# Mutating a minibinder against cytosine deaminase

Target, cytosine deaminase: MAIESHHFDFMLEAIREAEASIAQGGLPIGAVLTRDNKIIARGHNNRVQENNPILHGEMSCLREAGAISFHDTVMYTTLSPCSMCAGALGLFKVKLVVIGESVTFEGSKDILDKFGIPWIDLADERSITMMKNWRSIPANERLWQGDIGN

Starting binder: SMAEFFREQRDVFRQNAREDPAGFPQYVASVRKRFQSRIAKDPEQRAFFEERLRALEEVAAEFQ

The predicted pose of the binder on its target:
């Protein structure tokens, strides 16, 4: 599947959600959900902000979207989805998952594959460098390890 | 636009060079390996990653 410029435009918006999370003291993992190339929901990881370990960026975004059909939606996430989020995206049959990067975390592309959900990995250096810089602070590294179950 | 994307990606490469000059050669080697892997494995995206690799090498030359 070809990478196109609008993929990076929406990834920038997901990155802005991740940056908002940093400003609130949280993890810089952001997401936006689109339909017909229009953002219909956005969110970031809220583990710290809401003291809730299941509120990953994708989950926060799905919560914002509400109980709609996801068959024609595209999920943009700054980081490869974990098994929980990949399961949710698969269950609701999201049309496409656009991943900012999987250098920080390989994630669960295998679960997306099992559900037949196509994905694109942009290898977006903005997303990679944001996580690298944030994780360079020991307290943030501890938050990251907790968010992936370690 | 793609032009804006490539400008932003170059800026990220430069940011890495300025923030960690001693580590920048290793960063470049790591990014090169990733782009080369995508070029080898993903024919539909080959030209895109070849252009990104060219951008990386241009920025690397600025800091030699």
């Amino acid at each position: 599947m070809a990478i196109e410029s609008h993929h990076f435009d929406f990834m920038l918006e997901a990155i802005r959600e991740a940056e908002a999370s940093i400003a609130q003291g949280g993890l810089p993992i952001g997401a936006v959900l689109t339909r017909d190339n229009k953002i219909i929901a956005r969110g970031h990881n809220n583990r710290v902000q809401e003291n809730n370990p299941i509120l990953h960026g994708e989950m926060s975004c799905l919560r914002e979207a509400g109980a709609i059909s996801f068959h024609d939606t595209v999920m943009y996430t700054t980081l490869s989805p974990c098994s929980m989020c990949a399961g949710a995206l698969g269950l609701f049959k999201v049309k496409l998952v656009v991943i900012g990067e999987s250098v920080t975390f390989e994630g669960s592309k295998d679960i997306l594959d099992k559900f037949g959900i196509p994905w694109i990995d942009l290898a977006d250096e903005r997303s990679i460098t944001m996580m690298k810089n944030w994780r360079s602070i020991p307290a943030n590294e501890r938050l990251w390890q907790g968010d992936i179950g370690n | 636009s793609m032009a804006e994307f490539f400008r932003e990606q170059r800026d990220v490469f430069r940011q890495n060079a300025r923030e960690d000059p001693a580590g920048f050669p290793q960063y470049v080697a790591s990014v090169r390996k990733r782009f080369q892997s995508r070029i080898a494995k993903d024919p539909e995206q080959r030209a895109f990653f070849e252009e990104r690799l060219r951008a990386l090498e241009e920025v690397a030359a600025e800091f030699q």

Every structure and outcome described here comes from computation, and none from measurement.

## 1. E19Y, F48L and F49L

Together, E19Y, F48L and F49L are expected to weaken binding relative to the starting design, our baseline. In the binder's third helix, Phe48 rests against target Ile3 and Phe8, and Phe49 against target Ile3 and Ala123. Binder Glu19 only grazes target Asn133. The variant cannot be placed reliably on the target. The smaller leucines may cover this hydrophobic patch less well, but the mutations' effects cannot be separated here.

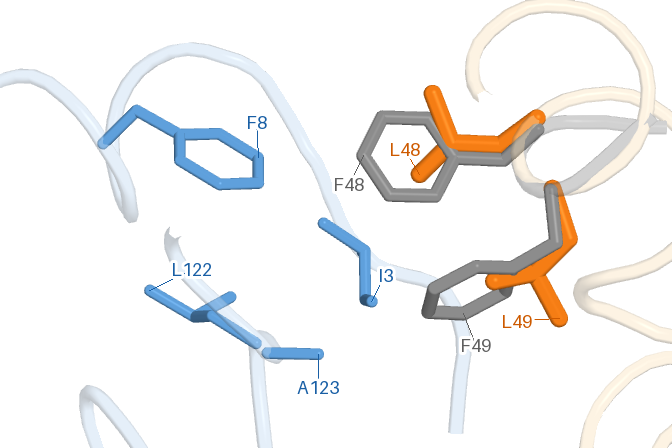
F48L and F49L overlaid on the baseline pose, with old side chains gray, new ones orange, and target Ile3, Phe8, Leu122 and Ala123 blue. Here and below, any dashes link polar atoms that lie close in one sampled model; the description keeps to bonds found in a majority of the models.

## 2. V12T

V12T likely makes a poorer binder than the baseline. Binder Val12, in the first helix, nestles against target Glu125, Arg126 and Thr129. Threonine has a similar shape but replaces a methyl with a hydroxyl, which may be costly to bury. Its own contacts are uncertain.

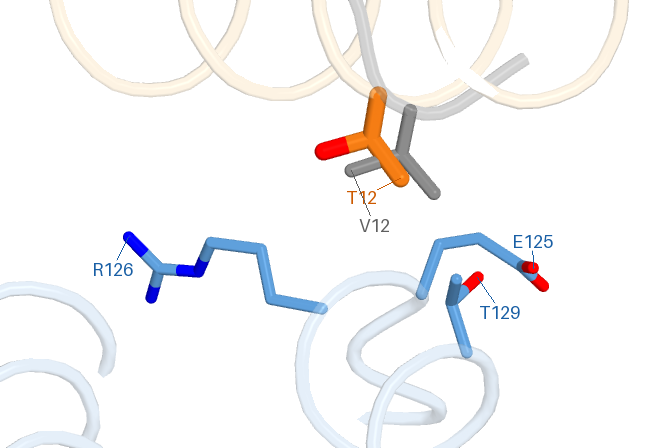
V12T beside target Glu125, Arg126 and Thr129.

## 3. Q9Y

Q9Y produces weaker predicted binding. Binder Gln9, in the first helix, hydrogen-bonds to target Asp124 and the backbone of Glu125. No dependable arrangement emerges with tyrosine, whose rigid ring probably cannot reproduce the amide's bonding geometry.

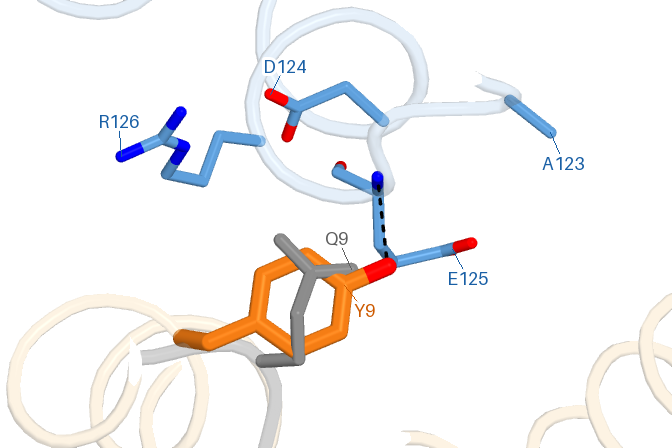
Q9Y with target Ala123, Asp124, Glu125 and Arg126.

## 4. E19Y

Relative to the baseline, E19Y alone is predicted to bind worse. Binder Glu19, in the first helix, merely brushes target Asn133, and the variant's placement is unclear, so the contacts do not explain the loss. It does warn against blaming variant 1 solely on the leucines.

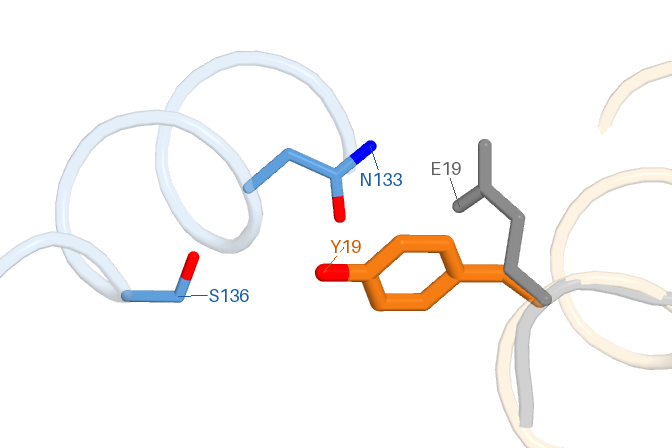
E19Y near target Asn133 and Ser136.

## 5. R34S

R34S is expected to weaken binding. From the binder's second helix, Arg34 lies against target Val103 and forms a salt bridge with target Glu125. The modelled complex is unreliable, but a short, neutral serine presumably supplies neither the reach nor the charge.

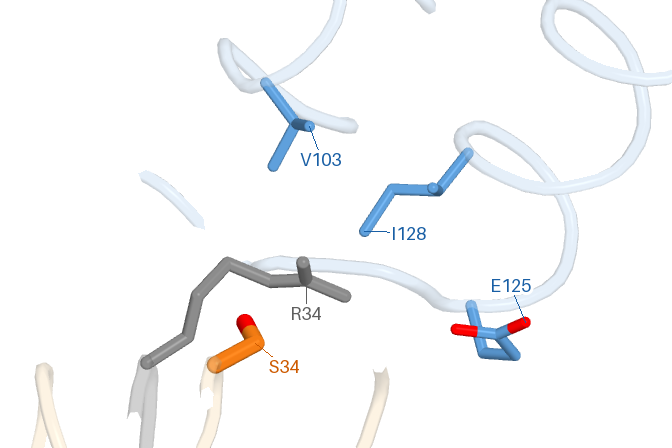
R34S with target Val103, Glu125 and Ile128.

## 6. E19D, Y27R and F48D

With E19D, Y27R and F48D, the design is likely a poorer binder than the baseline. Beyond shortening peripheral binder Glu19, this removes the second-helix tyrosine that hydrogen-bonds to target Glu125 and the ring that meets target Ile3 and Phe8. The new contacts are unresolved. A carboxylate facing that greasy patch is one plausible cost among several.

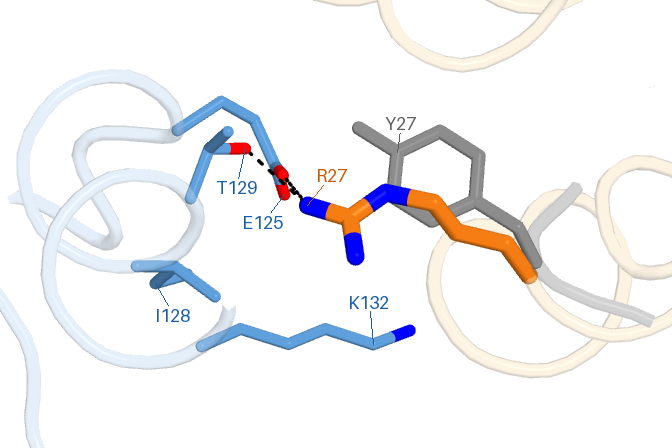
Y27R with target Glu125, Ile128, Thr129 and Lys132.

## 7. F49A

F49A yields weaker computed binding. Binder Phe49 spans target Ile3 and Ala123, and trimming it to a methyl probably leaves a hydrophobic gap, although the variant has no trustworthy structure to confirm this.

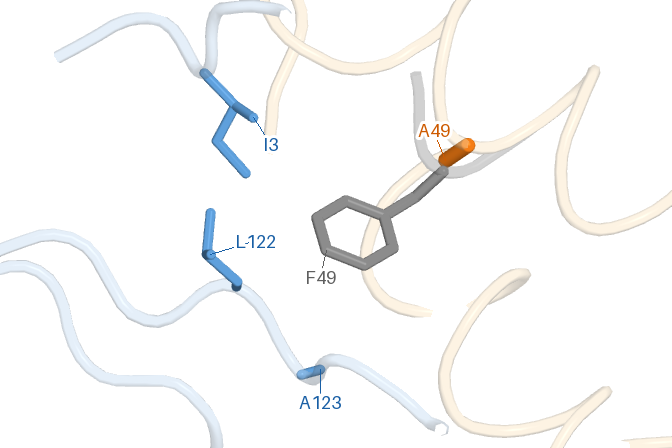
F49A beside target Ile3, Leu122 and Ala123.

## 8. Q9T

Compared with the baseline, Q9T is predicted to bind worse. Its position on the target is uncertain, but threonine may be too short to reach target Asp124 and the Glu125 backbone. Together with Q9Y, this suggests that a hydroxyl is no substitute for glutamine's length and amide.

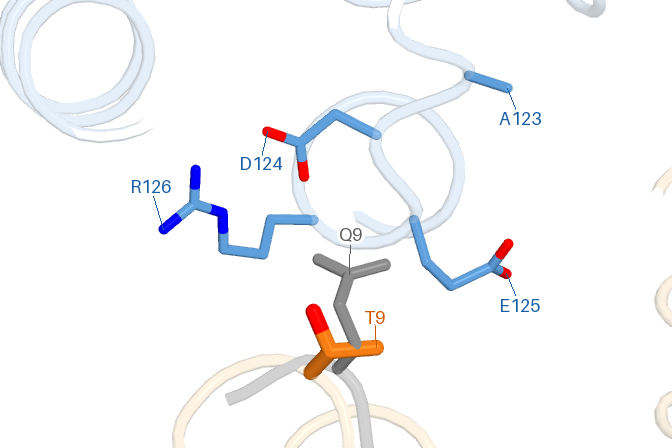
Q9T with target Ala123, Asp124, Glu125 and Arg126.

## 9. F5R, Y27F and R38N

F5R, Y27F and R38N are jointly expected to weaken binding. In the baseline, binder Phe5 touches target Phe8, binder Tyr27 hydrogen-bonds to target Glu125, and binder Arg38 bonds to the backbone of target Asp121. The mutations respectively add a charge, remove a hydroxyl and shorten a donor. Any could matter, and no clear docking arrangement distinguishes them.

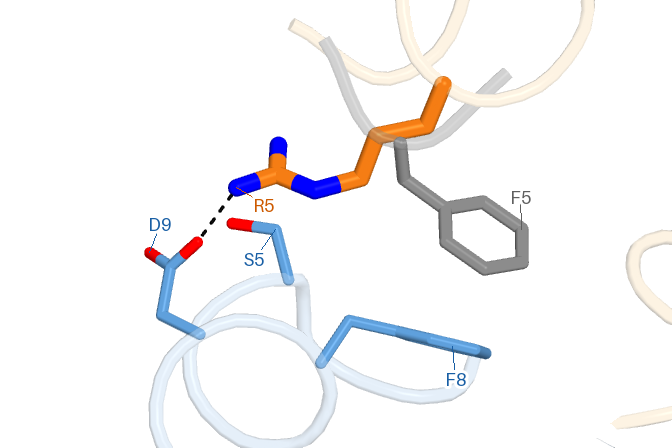
F5R near target Ser5, Phe8 and Asp9.

## 10. R34W

R34W likely gives a poorer binder than the baseline, which is still the starting design. Tryptophan, whose placement is unsettled, offers hydrophobic surface for target Val103 but cannot form a salt bridge with target Glu125. Since small and large neutral residues both lose, arginine's charge and flexible reach probably matter.

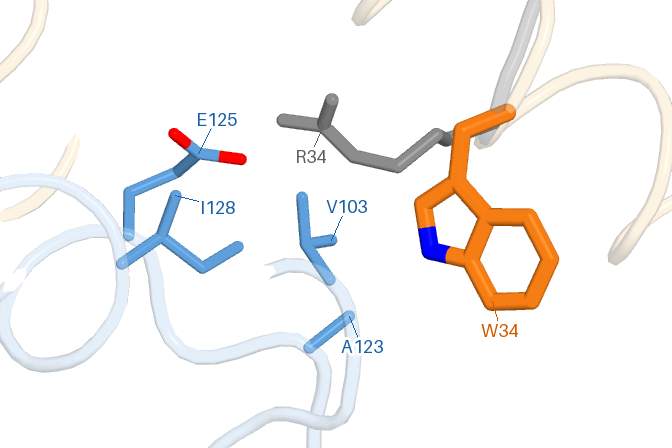
R34W overlaid on the baseline pose, with target Val103, Ala123, Glu125 and Ile128.

## 11. F5Y

F5Y produces tighter predicted binding and enters the baseline. In the binder's first helix, Tyr5 leans on target Phe8 just as phenylalanine does. The aromatic contact survives, but the added hydroxyl has no evident partner, so the contacts leave the gain unexplained.

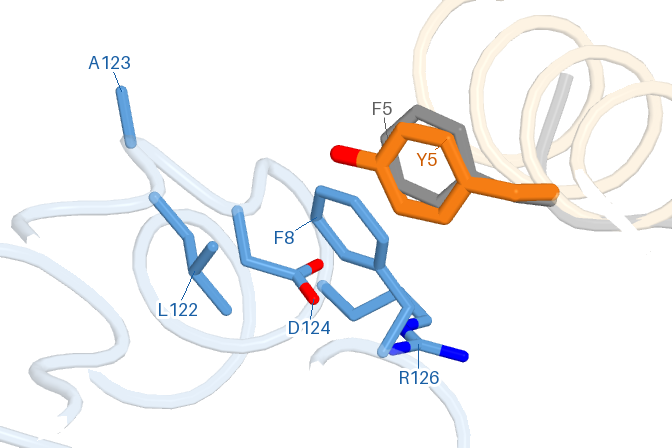
F5Y with target Phe8, Leu122, Ala123, Asp124 and Arg126.

## 12. N16T

Against the new baseline, N16T is predicted to bind far worse. Binder Asn16, in the first helix, hydrogen-bonds here to target Thr129 and Lys132. The variant finds no convincing fit, perhaps because threonine's hydroxyl sits too near the backbone to replace the amide.

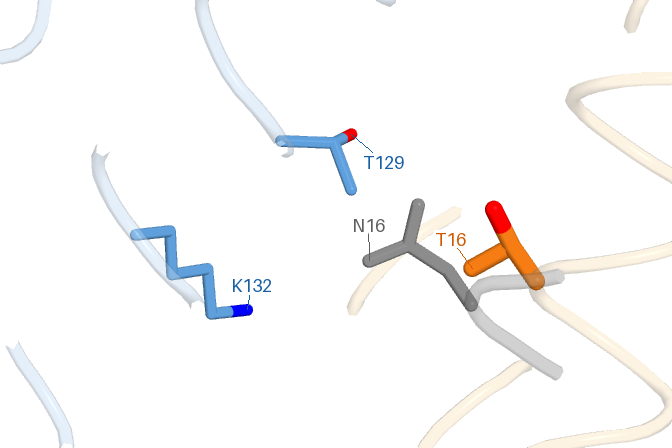
N16T beside target Thr129 and Lys132.

## 13. N16V

N16V is expected to weaken binding greatly. Valine's side chain cannot hydrogen-bond to target Thr129 or Lys132, and the complex is again poorly defined. Both replacements lack the amide and branch at the beta carbon, so lost bonds and awkward shape could each contribute. The baseline keeps Asn16.

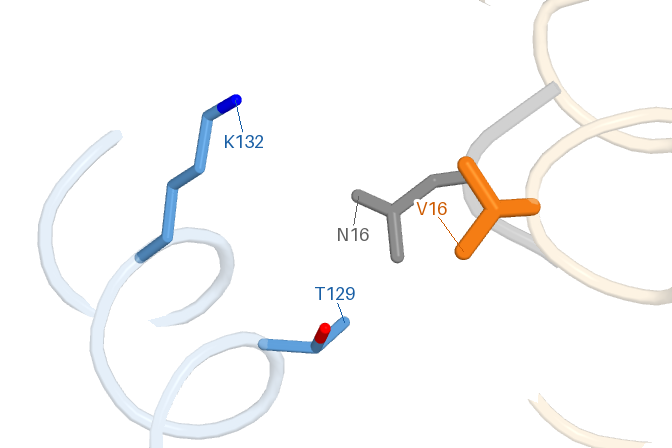
N16V beside target Thr129 and Lys132.

## 14. Y27E, F35Y and F48L

Y27E, F35Y and F48L likely make a far better binder than the baseline, and all three are carried forward.

Target Glu125 changes partners within the binder's second helix. It loses its hydrogen bond from Tyr27 and gains one from Tyr35, where phenylalanine has no lasting contact. Binder Glu27 only skims target Lys132, while binder Leu48 keeps target Ile3 but releases Phe8.

Elsewhere, binder Tyr5 now meets target Arg126 and bonds to the Glu125 backbone. Binder Gln9 loses its hydrogen bonds, binder Asn16 loses its bond to target Lys132, and binder Glu4 approaches the similarly charged target Asp9. The Tyr35 bond is an appealing explanation for the gain, but no variant isolates it.

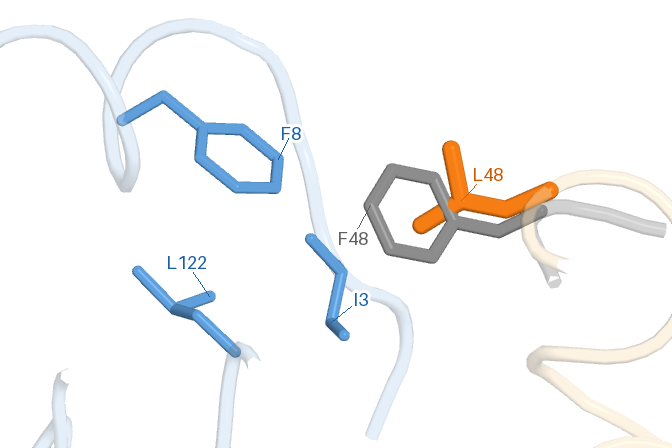
F48L with target Ile3, Phe8 and Leu122.

## 15. L48Y

L48Y brings tighter modelled binding and joins the baseline. Binder Tyr48 covers target Phe8 as well as Ile3, and hydrogen-bonds to the backbone of target Leu122. A ring with a polar tip seems to suit this patch better than leucine.

Binder Gln9 also regains its bonds to target Asp124 and the Glu125 backbone, while binder Tyr5 trades its backbone bond for contact with target Asp124. Binder Glu4 no longer crowds target Asp9, and binder Gln45 loses a bond to the backbone of target Ile3.

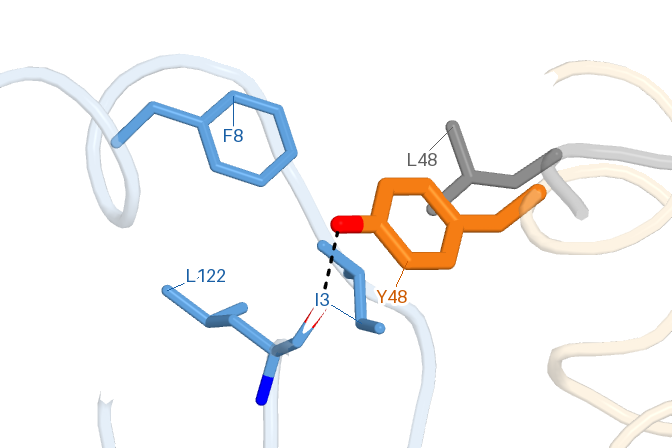
L48Y with target Ile3, Phe8 and Leu122.

## 16. Y5V and E8G

Relative to the baseline, Y5V with E8G is predicted to bind better, and both are kept. Binder Val5 retains target Phe8 and adds target Ser5, giving up tyrosine's contacts with target Asp124 and Arg126. Nearby in the first helix, E8G removes a salt bridge to target Arg126 and leaves no persistent contact.

Binder Phe49 regains target Ile3, while binder Met2 leaves target Phe8 and binder Tyr48 loses its bond to target Leu122. Smaller side chains may let the helices settle differently, but neither mutation can be credited alone.

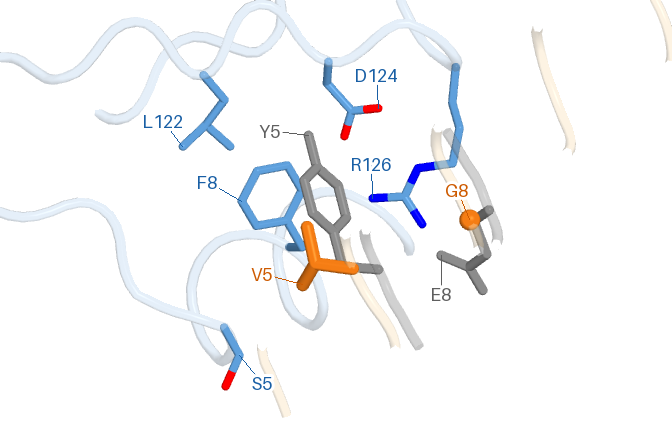
Y5V and E8G with target Ser5, Phe8, Leu122, Asp124 and Arg126.

## What this target wants from a binder

The best design is variant 16, which carries F5V, E8G, Y27E, F35Y and F48Y relative to the start and is predicted to bind far better.

Final binder: SMAEVFRGQRDVFRQNAREDPAGFPQEVASVRKRYQSRIAKDPEQRAYFEERLRALEEVAAEFQ

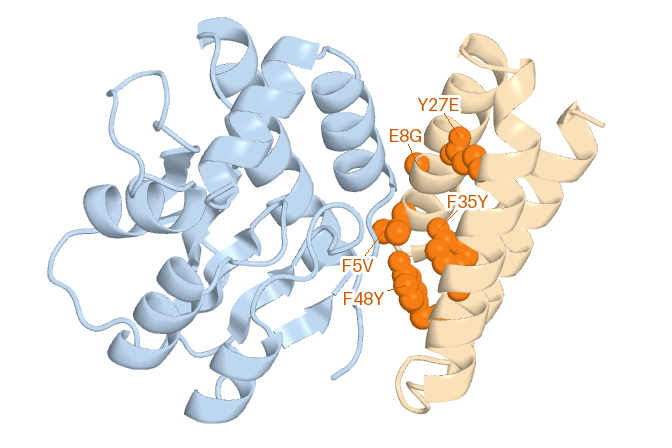
The final complex, with the target pale blue, the binder pale orange and side chains that differ from the start as orange spheres.

The predictions favor surrounding target Glu125 with donors and positive charge. Binder Arg34 and Arg52 form salt bridges to it, Tyr35 offers a hydroxyl, and Gln9 bonds to its backbone, with nonpolar Val12 and Phe13 alongside. They also strongly favor the amide of binder Asn16 opposite target Thr129.

At the hydrophobic patch of target Ile3, Phe8 and Ala123, they favor aromatic residues at binder positions 48 and 49. Binder position 5 contacts target Phe8 well as tyrosine, or as valine alongside Gly8.

They disfavor neutral replacements for binder Arg34, losing the amides at 9 and 16, threonine at 12, alanine at 49 and, for unclear reasons, tyrosine at 19. Not every retained mutation is necessarily favored: binder Glu27 arrives as part of a group and ends up near the like charge of target Glu125.